# Mutating a minibinder against a bacterial 3-keto-disaccharide hydrolase domain

The target is a bacterial 3-keto-disaccharide hydrolase domain-containing protein.

Target sequence: MTLVNVLASEETYLGKRSLKITDNGNNTELKFLKIGNLNFSNGIIEIDISGKPAQTSSKDARGFVGIAFRIADDNSRFECIYLRPTNGRAEEQERRNHSVQYISYPDFPWHKLRKDFPEKYESYVDLQPGEWTKIKIEVEGNKAKLYVHGNSQPTLIINDLKLGTDINGSIGLWIGPGTEAHFSNAYVYKKQ

Starting binder sequence: MDELIERLRKAAKEYGIDPLIIGEDGSYPADDPANIKILKKYSKKELEELLKAVEKIGKEKKKK

This is the structural model for those sequences.
Amino acid sequence: MTLVNVLASEETYLGKRSLKITDNGNNTELKFLKIGNLNFSNGIIEIDISGKPAQTSSKDARGFVGIAFRIADDNSRFECIYLRPTNGRAEEQERRNHSVQYISYPDFPWHKLRKDFPEKYESYVDLQPGEWTKIKIEVEGNKAKLYVHGNSQPTLIINDLKLGTDINGSIGLWIGPGTEAHFSNAYVYKKQ
Amino acid sequence: MDELIERLRKAAKEYGIDPLIIGEDGSYPADDPANIKILKKYSKKELEELLKAVEKIGKEKKKK
């Protein structure tokens, strides 16, 4: 497994054996732990995740936490779906609507997707910073569905993953800058 | 304890579910030889929970 601009350690967090992942202080936006010996294209990723601004981070940290997938060996491209926990209970409606996000590195960052395709790659879901959130990501071809809190209906549907259909690569435990994150109960089903 | 670990590995293989085993500095797929040493540090309750989750997810996929 590979640390990409993050620090990782094992700890018990809110009753779960977990992997704690924190920002290592670099100014890069590529921050994740790649899971070794796992090549993924289509299938299901189910995991419990938690994110909050780290105590030592700047006031600009937002606690973003998620999953990068189909990561190239050299980290040059990947798909990512992540949570914005501080938005989940924001009083401003527009912020609440930005609770979950899809991006595709490097060509489709969140601000480009929001500008060019408002509302298409983001959605609302209830979240609290630092609490465990169960997510499931179903990936097939160029499509993905995000389910949150064990709900049977998807919170976010992506019909056009920007890297296309015949892409494989690593799974990464992804964080935004200045995030303190925890990951637990991860299960991967690889579809042929 | 070793019996539970072997049952977990067999169930994971049977259902095609890979539980990512948490270690000191990361996660390891169930088939990684390093995870046996890590799994021996798991409690009986933790191993039973992993096995139950693998079986639940596996059974749910077979209904589709």

All structures and binding outcomes here are computed predictions, not measurements.

## The second strand and the contacts around it

The first step is G26P. G26, in the binder's second strand, only grazes target M1, L19 and L33. The variant is predicted to bind far worse than the starting design, which remains the current lead. The model cannot place it reliably on the target. Proline restricts the backbone and has no amide hydrogen to donate, which may suit this strand poorly.

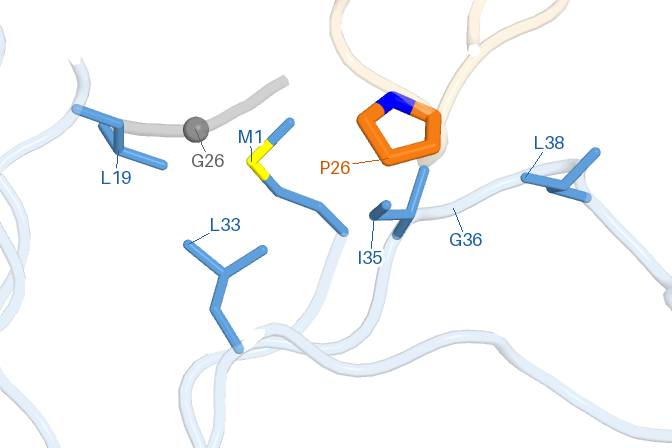
G26P is overlaid on the starting pose near target M1, L19 and L33, with the old side chain in gray, the new one in orange and target residues in blue. Only one of the repeated predictions is pictured each time, with dashes for its possible hydrogen bonds; only those that persist from model to model count as bonds in the text.

Next comes D32E+E46M+L50F. Binder D32, in a loop, hydrogen-bonds to target N37. In the third helix, binder E46 forms a salt bridge with target R17, and L50 rests against target Y187. The model says these mutations greatly weaken the interface, so they are dropped. No dependable pose emerges. Lost charge pairing or crowding by phenylalanine could contribute, but this step cannot separate the three mutations.

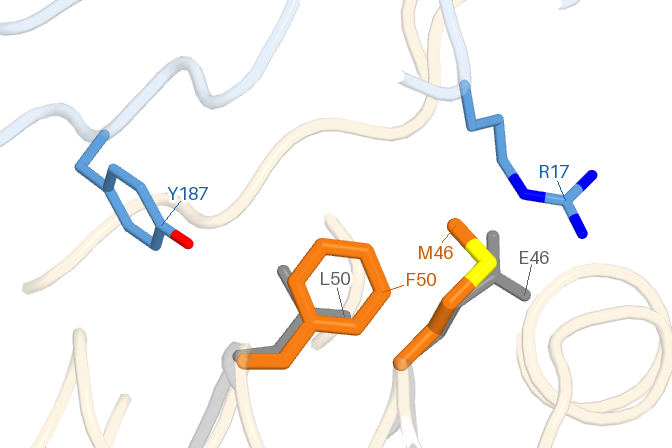
L50F and E46M are overlaid on the starting pose beside target R17 and Y187.

In G26N+P29I+A53K, the lightly touching G26 changes along with P29, a second-strand residue lying against target I35, and A53, which meets target Y187 from the third helix. Predicted binding strength stays about the same, and the lead is unchanged. K53 keeps the Y187 contact and forms a salt bridge with the target's E46, but also approaches the like-charged target K134. N26 merely brushes target M1, and I29 has no consistent partner. Binder L20 loses target V188, and binder D32 loses its hydrogen bond. Gains and losses may cancel.

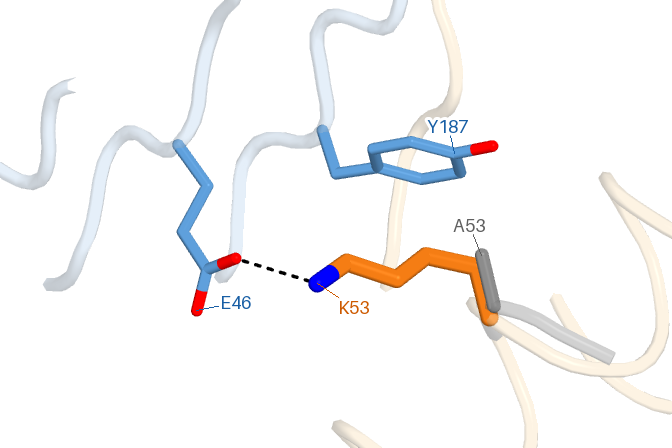
A53K is shown with target E46 and Y187.

Y42K replaces a binder loop tyrosine that lies against target R17. The modelled complex is far weaker than the lead's, and the mutation is discarded. Its binding pose is uncertain. An aromatic ring offers arginine a flat, favorable surface, whereas lysine brings another positive charge, a plausible reason for the loss.

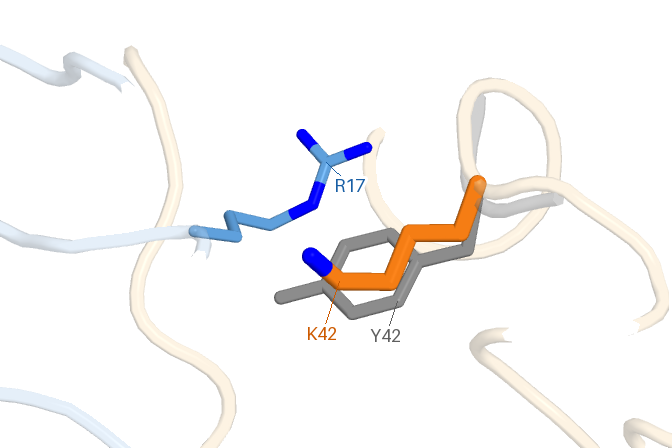
Y42K is overlaid on the starting pose next to target R17.

## The two strands and the loop between them

E24K reverses a charge in the loop joining the binder's strands, where E24 makes a backbone hydrogen bond with target E10. With this mutation, predicted binding improves greatly, and the variant becomes the current lead. K24 itself only skims target A8, S9 and E10. Elsewhere, binder S27 gains a backbone hydrogen bond with target G36 and binder K41 one to target R17, while the bond from binder D32 to target N37 disappears. Exchanging negative for positive charge near the acidic E10 may help the binder settle, although no new salt bridge appears.

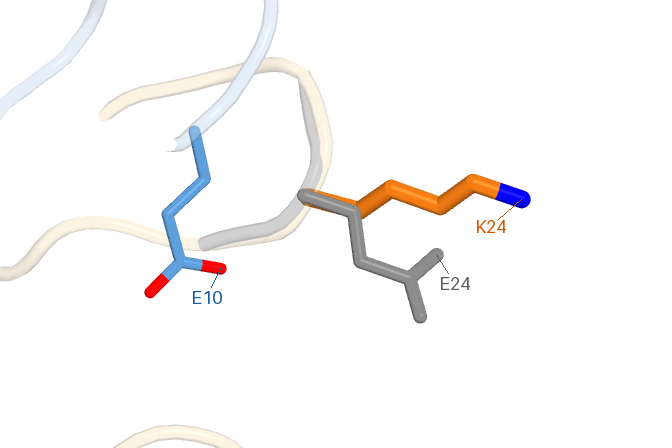
E24K is shown beside target E10.

D18E lengthens an acidic side chain in the first strand, where D18 pairs through its backbone with target V188. Predicted binding trails the lead's by a wide margin, so the lead stays. The V188 bond survives, and binder K24 gains a backbone hydrogen bond to target E10. However, binder L20 loses target L38, binder I22 stops packing against target E10, and binder S27 loses its bond to target G36. The strands may shift, but the contacts do not explain why so small a change costs so much.

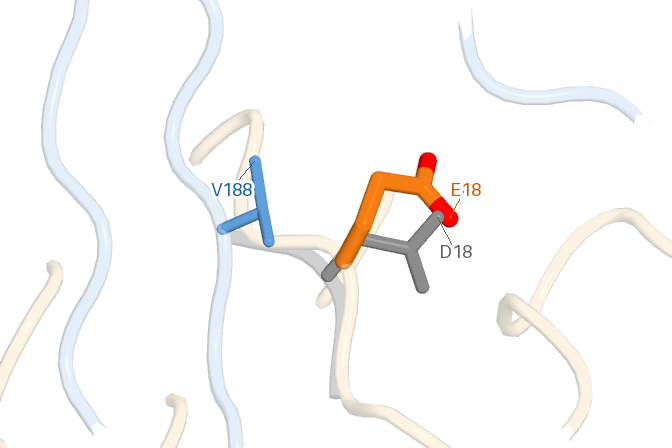
D18E is shown with target V188.

Y28N changes a second-strand tyrosine that covers target M1 and G36. This variant is expected to underperform the lead severely and is set aside. The model finds no convincing placement for it. A small, polar asparagine probably cannot replace the ring's broad packing surface, which may also support the binder's own fold.

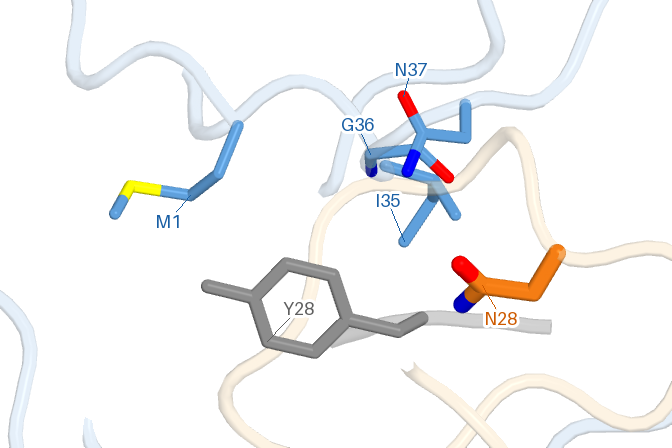
Y28N is overlaid on the lead's pose near target M1, I35, G36 and N37.

The next step is P19D+D25N+Y42F. Binder P19, in the first strand, sits against target Y187, loop residue D25 grazes target M1 and L33, and Y42 contacts target R17. According to the model, the interface weakens sharply, and none of these mutations is kept. Again the pose is unresolved. Putting aspartate's charge in a largely nonpolar area is one possible cause, but losing the D25 charge or the Y42 hydroxyl could also matter.

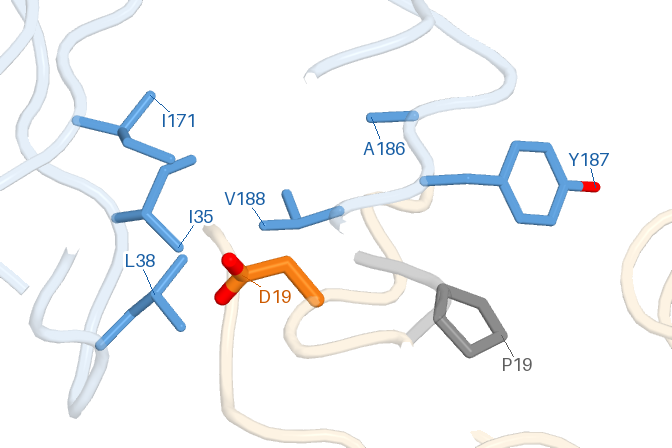
P19D is overlaid on the lead's pose among target residues including A186, Y187 and V188.

P19I+K24P+G26P alters the same binder contact with target Y187, together with K24, which skims target A8, S9 and E10, and G26, which grazes target M1, L19 and L33. Predicted binding strength falls, and the lead holds. I19 still meets Y187, P26 packs against M1 and L19, and P24 only brushes M1. Binder D25 gains a hydrogen bond to the backbone of target M1, and binder Y28 reaches target I35 and L38. Meanwhile, binder I17 loses target Y189, and binder L20 loses target L38 and V188.

Proline at position 26 can therefore be accommodated in this combination. The added contacts seem not to repay the loss of first-strand packing and of the lysine at position 24.

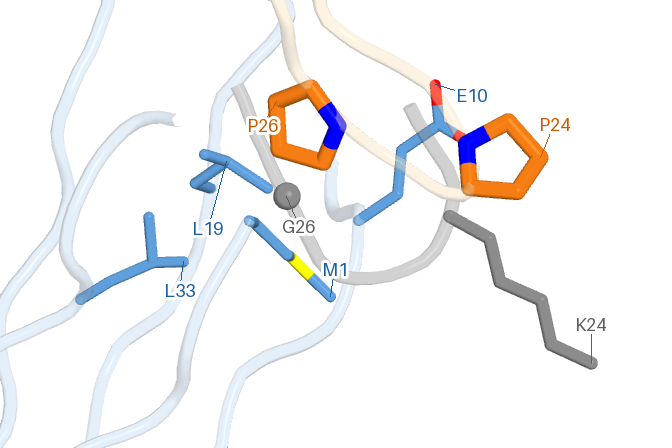
G26P and K24P are shown with target M1, E10, L19 and L33.

## The nonpolar patch around target I35 and V188

D18E+S27A+L50M changes three parts of the binder. D18 and S27 make backbone hydrogen bonds with target V188 and G36, respectively, and L50 rests against target Y187. The complex is predicted to bind more tightly than the lead, and all three mutations join E24K in the new lead. E18 keeps the V188 bond. A27 loses the G36 bond and lightly touches target M1, L19 and I35, while M50 only grazes Y187. Binder E60 moves near the target's like-charged E46.

These contacts do not explain the gain. D18E alone is strongly unfavorable in the model, so its effect appears to depend on its companions, and neither of those is tested alone.

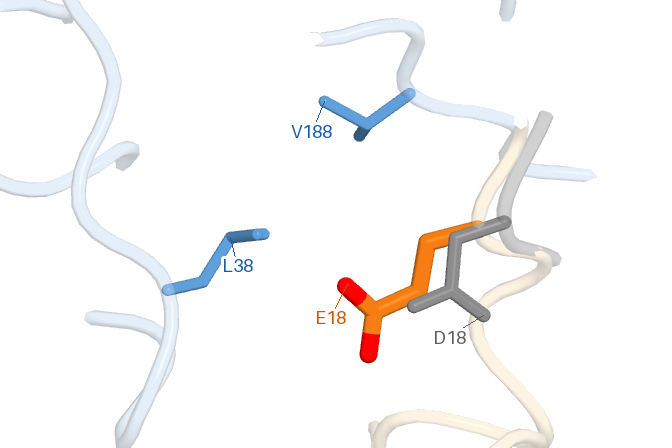
D18E is shown near target L38 and V188.

L20G removes a first-strand side chain that nestles among target I35, A186 and V188, at a position whose backbone also bonds to A186. With glycine here, predicted binding weakens drastically, so leucine stays. The A186 hydrogen bond remains, but the packing vanishes. A backbone bond between binder K24 and target E10, present in the current lead, goes too. Backbone pairing alone seems insufficient without a side chain to cover this patch.

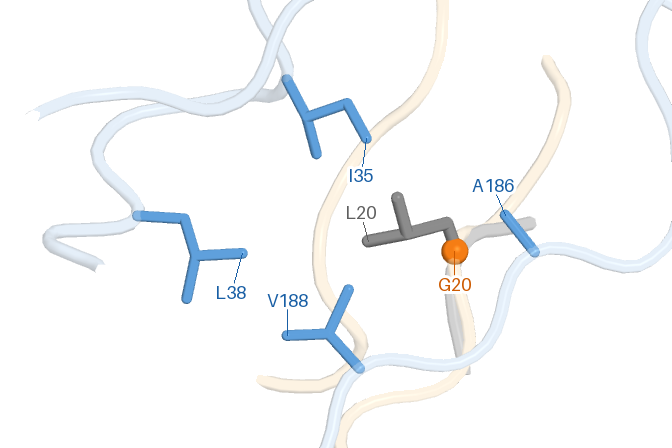
L20G is shown with target I35, L38, A186 and V188.

P29L changes a second-strand proline that, in the current lead, just brushes target G36. Modelled binding resembles the lead's, and the mutation is not adopted. L29 lies against target N37, but leucine probably gains little from a polar loop residue. Together with the earlier variant containing P29I, this suggests a tolerant position.

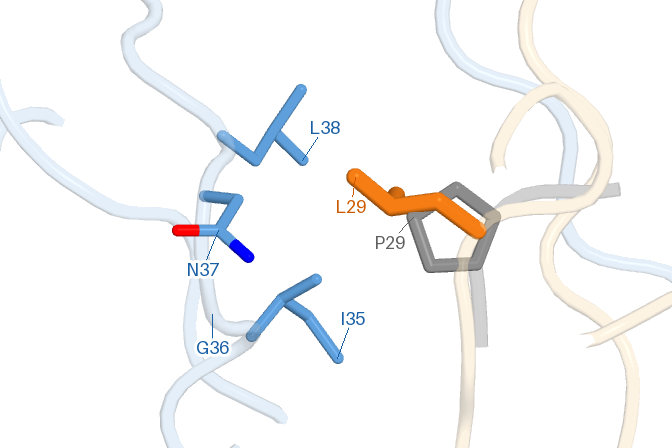
P29L is shown beside target I35, G36, N37 and L38.

L20E places an acid at the binder position that packs against target I35, A186 and V188. The variant is predicted to fall far short of the lead and is not kept. E20 retains the backbone bond to A186 and still touches I35 and A186, but loses V188. Binder E60 moves away from the target's E46, with no evident rescue. Both this result and L20G suggest that the patch needs nonpolar bulk: glycine supplies none, and glutamate brings a charge that is costly to shield from water.

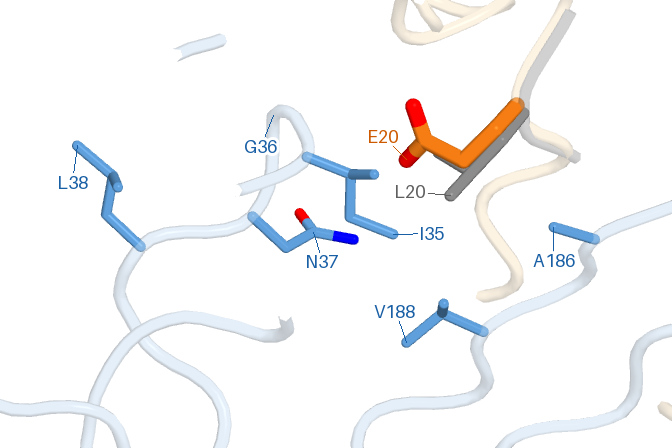
L20E is shown among target residues including I35, L38, A186 and V188.

## Along the target strand bearing Y187 and Y189

In E18L+P19V+E46M, binder E18 starts out paired with the backbone of target V188, P19 against target Y187, and binder E46 in a salt bridge with target R17. The model leaves the interface about as strong as before, and the lead is retained. L18 keeps the backbone bond and adds packing on target L38 and V188, V19 still meets Y187, and M46 only grazes R17.

Binder I22 gains a backbone hydrogen bond to R17. Binder K41 loses its own and instead lies against that like-charged arginine, while binder L20 loses V188. New packing may offset these losses. The salt bridge is evidently dispensable in this combination, so E46M need not be what undermines D32E+E46M+L50F.

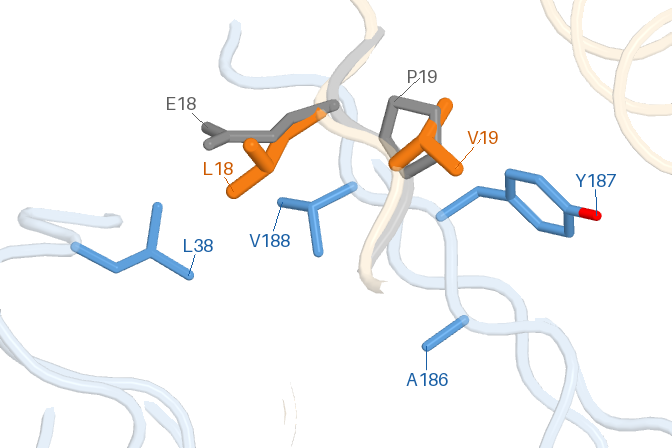
E18L and P19V are shown with target L38, A186, Y187 and V188.

G16F adds a ring in the loop before the binder's first strand, where glycine lightly touches target V188, Y189 and K190. Predicted binding strength is essentially unchanged, so G16 stays. F16 packs against target Y189 and Q192 and makes a backbone hydrogen bond with K190, while binder E18 reaches target L38. The contacts do not show why this brings no benefit, though the target's chain end may be too exposed to reward extra packing.

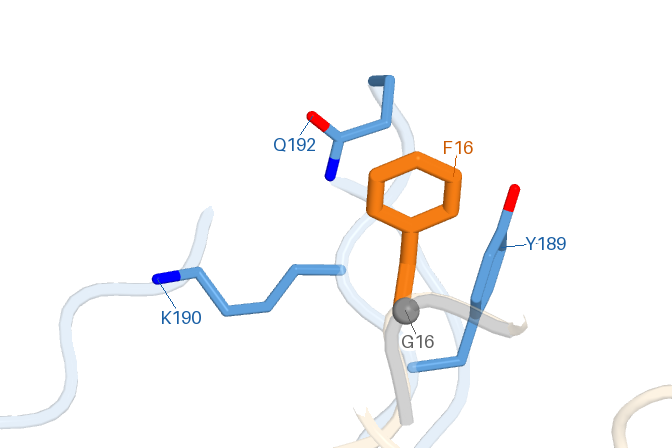
G16F is shown with target Y189, K190 and Q192.

K61E reverses a charge in the binder's third helix, where K61 lies against target Y189. The variant is predicted to bind more tightly and becomes the current lead. E61 packs against target I44 and sits close to target E138, a like charge, while binder E60 is no longer near the target's E46. A small shift of the helix may be responsible, but with one unfavorable pairing traded for another, the contacts give no clear explanation.

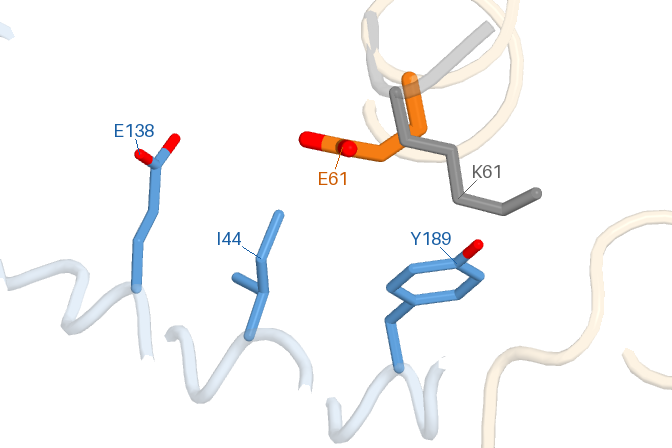
K61E is shown with target I44, E138 and Y189.

## What the target wants from a binder

The best design carries D18E+E24K+S27A+L50M+K61E. It has a confidently modelled interface and is predicted to bind far better than the starting design.

Final binder sequence: MDELIERLRKAAKEYGIEPLIIGKDGAYPADDPANIKILKKYSKKELEEMLKAVEKIGKEEKKK

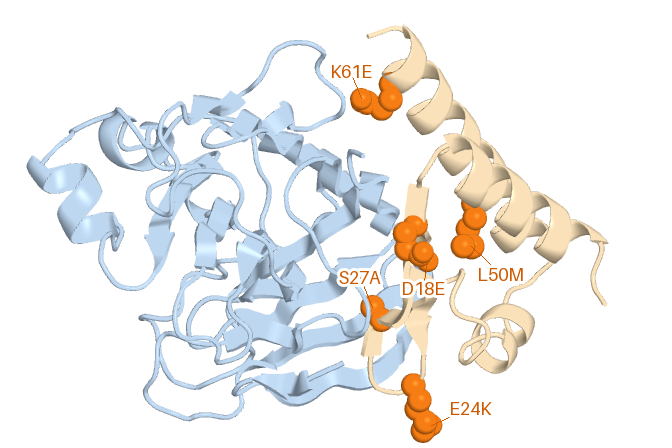
The final complex shows the target in pale blue and the binder in pale orange, with side chains that differ from the start as orange spheres.

The predictions favor a binder strand that pairs with the target's backbone, through binder positions 18 and 20 at target V188 and A186. Position 20 needs a sizeable nonpolar side chain such as leucine to cover target I35, A186 and V188. Binder I22 extends the packing to target E10, R17, S18 and L19. Binder I17, P19, A53, V54 and I57 surround target Y187 with nonpolar groups, and I17 also reaches Y189.

Around this core, the models favor lysine over glutamate at binder position 24, near target E10, and keeping tyrosines at positions 28 and 42, against target M1 and R17. Binder K41 adds a backbone hydrogen bond to R17. Binder E46 and K64 form salt bridges with target R17 and E138, although the former can be traded away in combination. Glutamate is preferred to lysine at position 61, for unclear reasons.

The predictions argue against glycine or glutamate at binder position 20, asparagine at 28, lysine at 42 and proline at 26. Added bulk at positions 16 and 29 makes new contacts without improving predicted binding. Position 18 depends on context, so its glutamate is favored only as part of the combination with S27A and L50M.